The starting design is a helical minibinder of 91 residues that lays its first and fourth helices against the KilA-N domain of putative KilA-N domain-containing protein L4, from Acanthamoeba polyphaga mimivirus. All structures and binding effects described here are computed, not measured.

Target sequence: EFARGKFGDFNVIIMKDNGFINATKLCKNAGSDFYHWKETKKAKELINELISSPGIKGDEVISTITGGKLTEIRGTYAHPKLIIQIAAWCSAEYALKVSDIVIEY

Starting design: MSKELINAIKDIANSPEFQDFLKNASPEELQSELDKMLGKGESIVKNPLFMGIAFFISYLLFMYEISGGKNPEIKKIIEDVKRKLRERLSQ

Predicted starting complex, target first:
Amino acid sequence: EFARGKFGDFNVIIMKDNGFINATKLCKNAGSDFYHWKETKKAKELINELISSPGIKGDEVISTITGGKLTEIRGTYAHPKLIIQIAAWCSAEYALKVSDIVIEY
Amino acid sequence: MSKELINAIKDIANSPEFQDFLKNASPEELQSELDKMLGKGESIVKNPLFMGIAFFISYLLFMYEISGGKNPEIKKIIEDVKRKLRERLSQ
Repeated sequence: EFARGKFGDFNVIIMKDNGFINATKLCKNAGSDFYHWKETKKAKELINELISSPGIKGDEVISTITGGKLTEIRGTYAHPKLIIQIAAWCSAEYALKVSDIVIEY
Repeated sequence: MSKELINAIKDIANSPEFQDFLKNASPEELQSELDKMLGKGESIVKNPLFMGIAFFISYLLFMYEISGGKNPEIKKIIEDVKRKLRERLSQ
């Protein structure tokens, strides 16, 4: 079951059962690509640390939803412990866009 | 809400990134992020880490709300965050 929220300017989709956030939609709304973040050295280190944590079961730190009729909930959902880093990365891309606009005016 | 999720939220609130934010954020940046989180205005914060922290605070408040406002461990985390932010804003 999914919940929708609005965190400032970001429309977020969250799995109620586990608190996972739709990271692909979050990054897309910010003009960023979640998979570019996922390929960074820092992201890989964070994910590996989480998978190794005693409270985390197996590889349940990233979960992908590809099917179903509701296309709006499709995407890759990320464990809550990744939230700060993903949001910060998306914010950095947003800040660069604002800077470009200011430069042109 | 599950104990695993509550523990994850607690771990984030105790993380170096979050604690460094609480120690080092300027009063102006803190006020801007709080206003955005409370829906009172636009944020002018350009610092990616501040945006990540503000996002987590929004997430924390949201998860408490959808739990029916009855989870005492999440409430304690929220009250601790609010107290620390209030101290920083009074400087």

On binder helix 4, Phe55 sits in a hydrophobic pocket formed by target Phe7, Phe10, Val12, Ile21, Leu26, Ile83 and Ala87. Binder Tyr59 and Phe62 cover target Phe7 and Ile14, and the tyrosine hydrogen-bonds to the backbone of target Gly19. Helix 1 lies across target Pro80 and Lys81, where binder Asp11 makes a salt bridge with the lysine. Each design is compared with its parent, the best design so far.

## Design 1

K36R+G52W weakens predicted binding. Binder Gly52 only grazes target Ile84, Ala87 and Ala88, whereas tryptophan presses against them. Binder Arg36 makes no lasting contact. The binder shifts, and helix 1 loses contacts with target Asn18, Gly19 and Pro80, suggesting that the indole acts as a wedge.

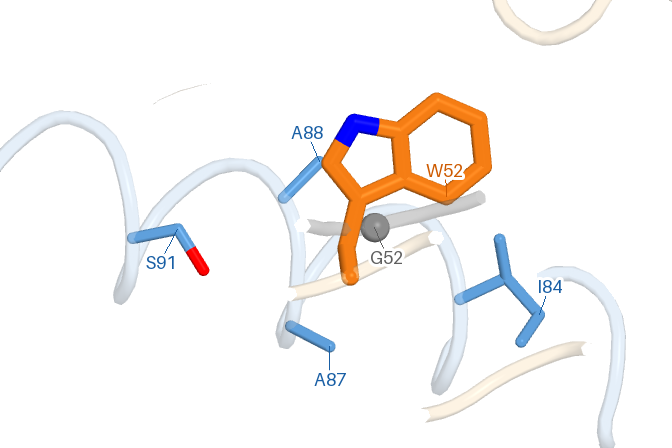
G52W beside target Ile84, Ala87 and Ala88, with the old side chain gray, the new one orange and target residues blue. Throughout, dashed lines are the polar contacts of just the one model drawn; only those that persist from model to model count as bonds in the text.

## Design 2

P48E+M63L is strongly disfavored by the calculation. Binder Pro48 rests on target Ala92; glutamate instead meets target Ala88 and pairs with target Lys42. Binder Leu63 loses methionine's faint contact with target Ile14 and Gly19. The binder moves, drawing its Ile12 and Ile53 off target Ile84, and the new salt bridge apparently cannot repay the lost packing.

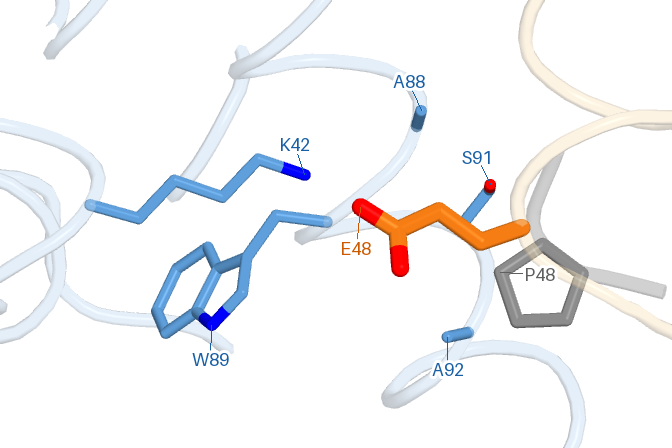
P48E with target Lys42, Ala88 and Ala92.

## Design 3

G52S+F55W is far less likely to bind, by the model. No reliable arrangement emerges, so the new contacts are unknown. Both substitutions add bulk near target Ala87, and either could crowd the pocket or its rim.

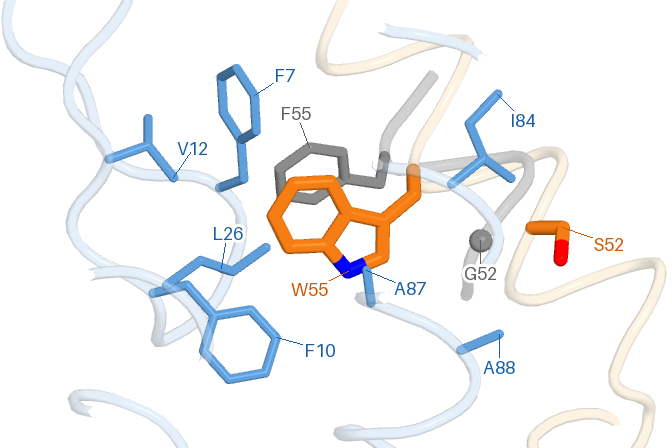
F55W and G52S with target Phe7, Phe10, Ile84 and Ala87.

## Design 4

With A8S+M51Q, predicted binding is stronger, and this design becomes the parent. Binder Ser8 lies against target Lys81, as alanine does. Binder Gln51 keeps methionine's contact with target Ser91 and adds a hydrogen bond to it. An amide suits that polar neighbor, although the gain cannot be assigned to either substitution alone.

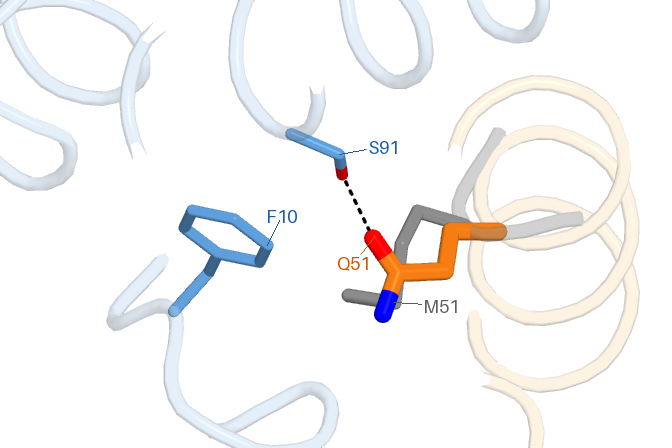
M51Q with target Phe10 and Ser91.

## Design 5

K36E+G52A is expected to hurt greatly. Binder position 36 has no persistent contact before or after, and binder Ala52 merely brushes target Ile84 and Ala88. Some contacts form elsewhere, but binder Leu5, Ser8 and Ile53 lose target Pro80, Lys81 and Ile84, respectively. Even a methyl group may disturb how the helices settle.

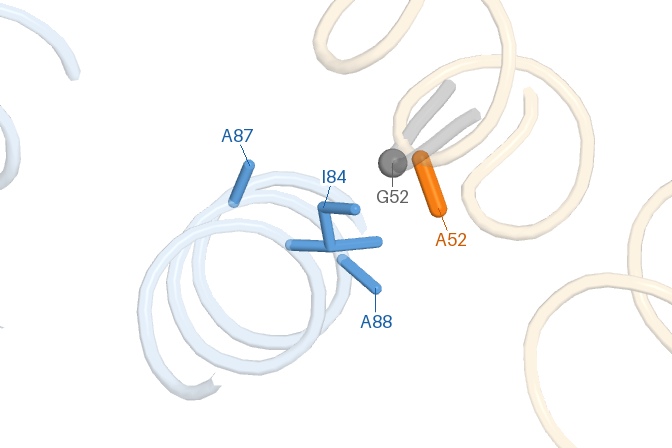
G52A facing target Ile84, Ala87 and Ala88.

## Design 6

The calculation disfavors G52A+P72S+R83K. Binder positions 72 and 83 stay clear of the target. Binder Ala52 now sits firmly against target Ile84 and Ala88, yet its neighbor Ile53 again loses target Ile84. The recurring loss suggests that glycine allows a close approach that a side chain obstructs.

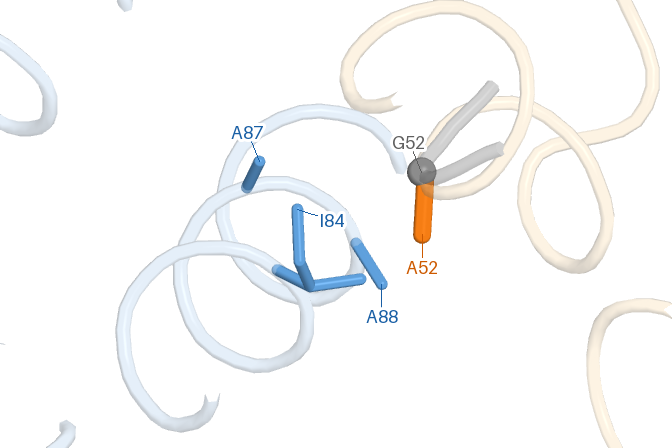
G52A alongside target Ile84, Ala87 and Ala88.

## Design 7

L5I+F55G+E73S makes predicted binding much weaker, and the model cannot place the binder reliably. Glycine removes the ring that fills the target pocket and is also a poor helix former, making it the likeliest cause. Replacing binder Leu5, which contacts target Asn18, Gly19 and Pro80, may contribute; binder Glu73 lies outside the interface.

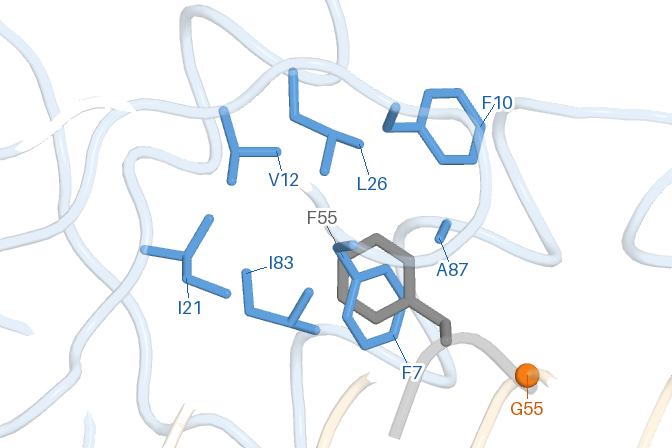
F55G amid target Phe7, Phe10, Val12, Leu26 and Ile83.

## Design 8

S8Y+S58F+M63L is heavily disfavored by the calculation, which yields no dependable complex. In the parent, binder Ser8 and Ser58 fit against target Lys81 and Phe7, respectively, while binder Met63 skims target Ile14. Aromatic rings may be too large for the serine sites, though the effects cannot be separated.

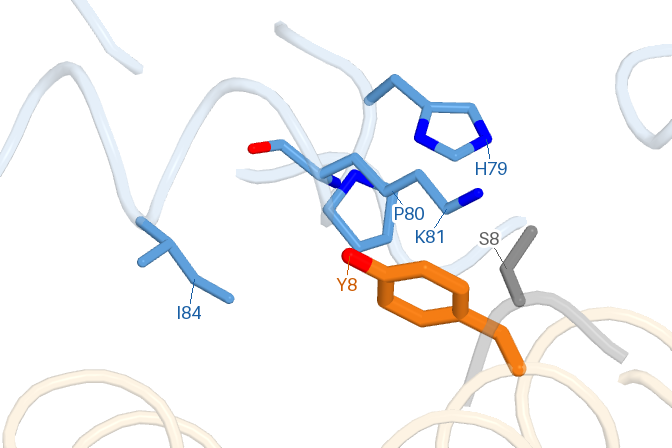
S8Y near target His79, Pro80, Lys81 and Ile84.

## Design 9

For S8V+Q51K+S58G, predicted binding is weaker. Binder Val8 spreads over target His79, Pro80 and Lys81, and new contacts appear at target Ala95 and Val98. However, binder Lys51 gives up the hydrogen bond to target Ser91, and binder Gly58 scarcely reaches target Phe7. These losses along helix 4 plausibly outweigh the gains.

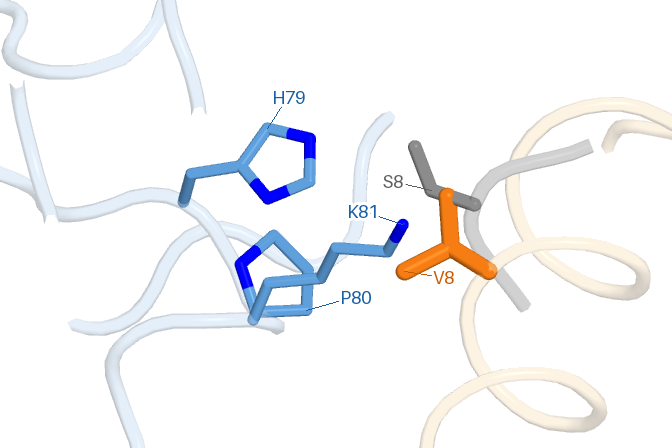
S8V with target His79, Pro80 and Lys81.

## Design 10

D35N+Q51M is expected to hurt slightly. Binder position 35 remains off the target. Methionine at binder position 51 retains contact with target Ser91 but loses the hydrogen bond, consistent with a modest benefit from glutamine. Other changes blur that reading: binder Ile12 leaves target Ile84, while binder Ser2 gains hydrogen bonding to the backbone of target Asp17.

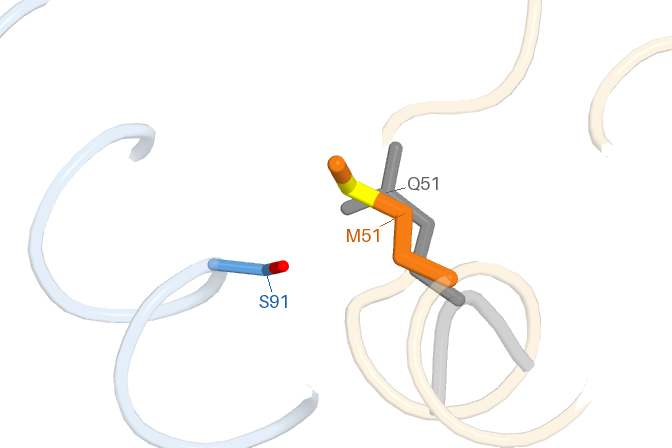
Q51M beside target Ser91.

## Design 11

By the model, E17I+F55L is less likely to bind. Binder Ile17 cannot make glutamate's hydrogen bond to target Gln85 and loosens against target Ile84. Binder Leu55 stays in the pocket but no longer reaches target Phe10 or Val12. Either an underfilled pocket or the lost polar contact could explain the result, despite a new salt bridge from binder Lys36 to target Asp9.

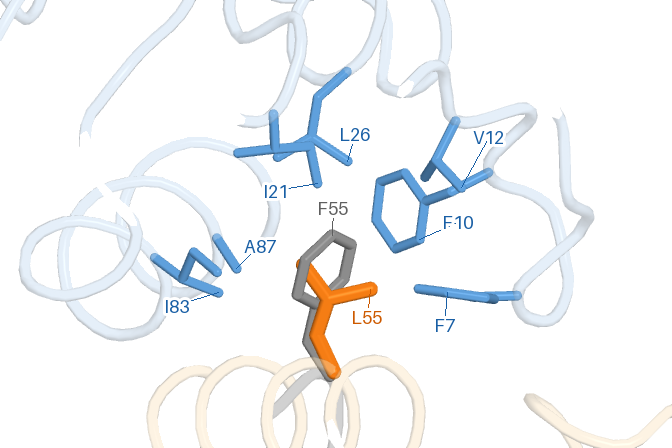
F55L among target Phe7, Phe10, Val12 and Leu26.

## Design 12

G52W+F55I greatly weakens predicted binding and leaves the binder's placement unresolved. A bulky indole replaces the glycine facing target Ala87 and Ala88, while a shorter, branched side chain replaces the pocket's aromatic occupant. Crowding at the rim may compound poor filling within.

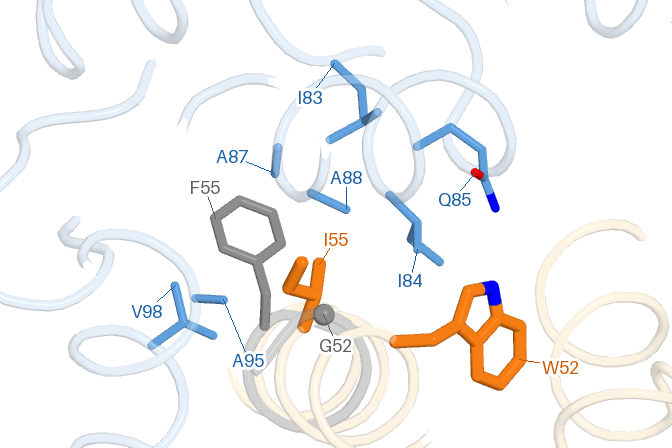
F55I and G52W with target Ile83, Ile84, Ala87 and Ala88.

## Design 13

L49K+E65K+P72S is slightly favored by the calculation and becomes the parent. None of these binder positions holds a lasting target contact before or after, so direct contacts do not explain the gain. Elsewhere, binder Ser8 acquires a hydrogen bond to target His79, while binder Leu5 and Ile53 lose some packing.

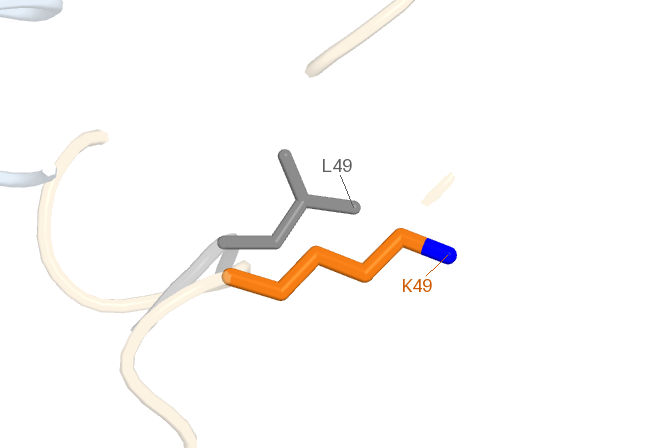
L49K, with no target residue near enough to draw.

## Design 14

I9L+K36E is expected to help slightly, and both substitutions are kept. Binder Leu9 just reaches target Pro80, which isoleucine does not. Binder Glu36 stays off the target, but binder Lys46 gains a salt bridge to target Asp9; either new contact may contribute. That K36E is tolerated here points toward G52A as the liability in design 5, although the parents differ.

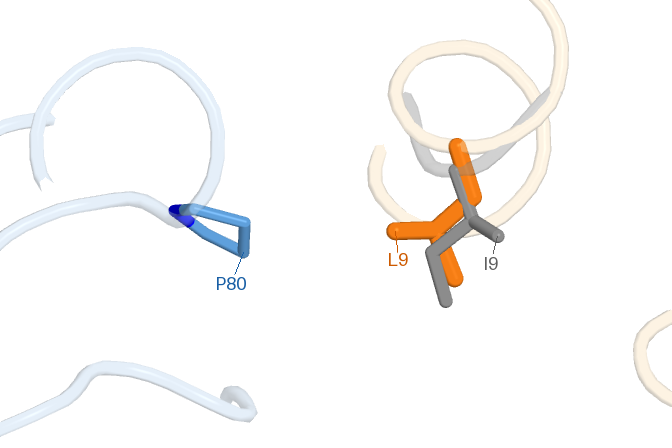
I9L beside target Pro80.

## What the target wants

Design 14 is the best overall, with predicted binding far stronger than the starting design's and a confidently modelled interface. It carries A8S+I9L+K36E+L49K+M51Q+E65K+P72S.

Final design: MSKELINSLKDIANSPEFQDFLKNASPEELQSELDEMLGKGESIVKNPKFQGIAFFISYLLFMYKISGGKNSEIKKIIEDVKRKLRERLSQ

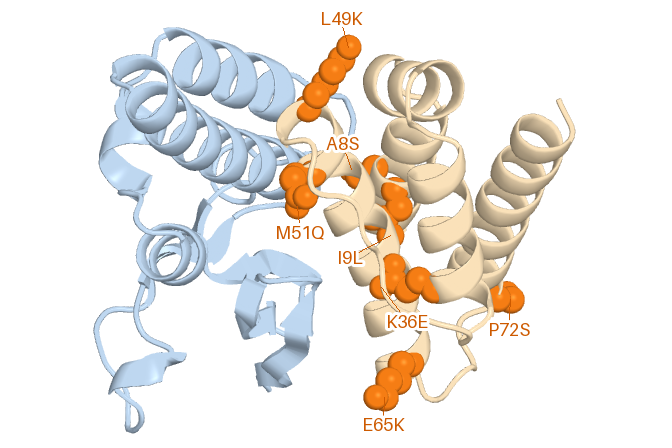
The final complex, with the target pale blue, the binder pale orange and side chains that differ from the start as orange spheres.

The predictions favor phenylalanine at binder position 55, filling the pocket around target Phe7, Phe10 and Val12, and glycine at position 52, facing target Ile84, Ala87 and Ala88. Every design that replaces either is disfavored, though always with other substitutions present. Binder Phe56, Tyr59 and Phe62 extend this aromatic face over target Ile84, Phe7 and Ile14, but alternatives there are untested.

Around this core, the predictions lean toward polar residues matched to their neighbors: small serines at binder positions 8 and 58, and glutamine at 51 against target Ser91, although its hydrogen bond is absent from the final model. Binder Asp11 and Lys46 supply opposite charges for target Lys81 and Asp9. The changes to avoid are added bulk at close approaches, removal or resizing of the pocket's ring, and new peripheral contacts gained at the expense of the existing fit.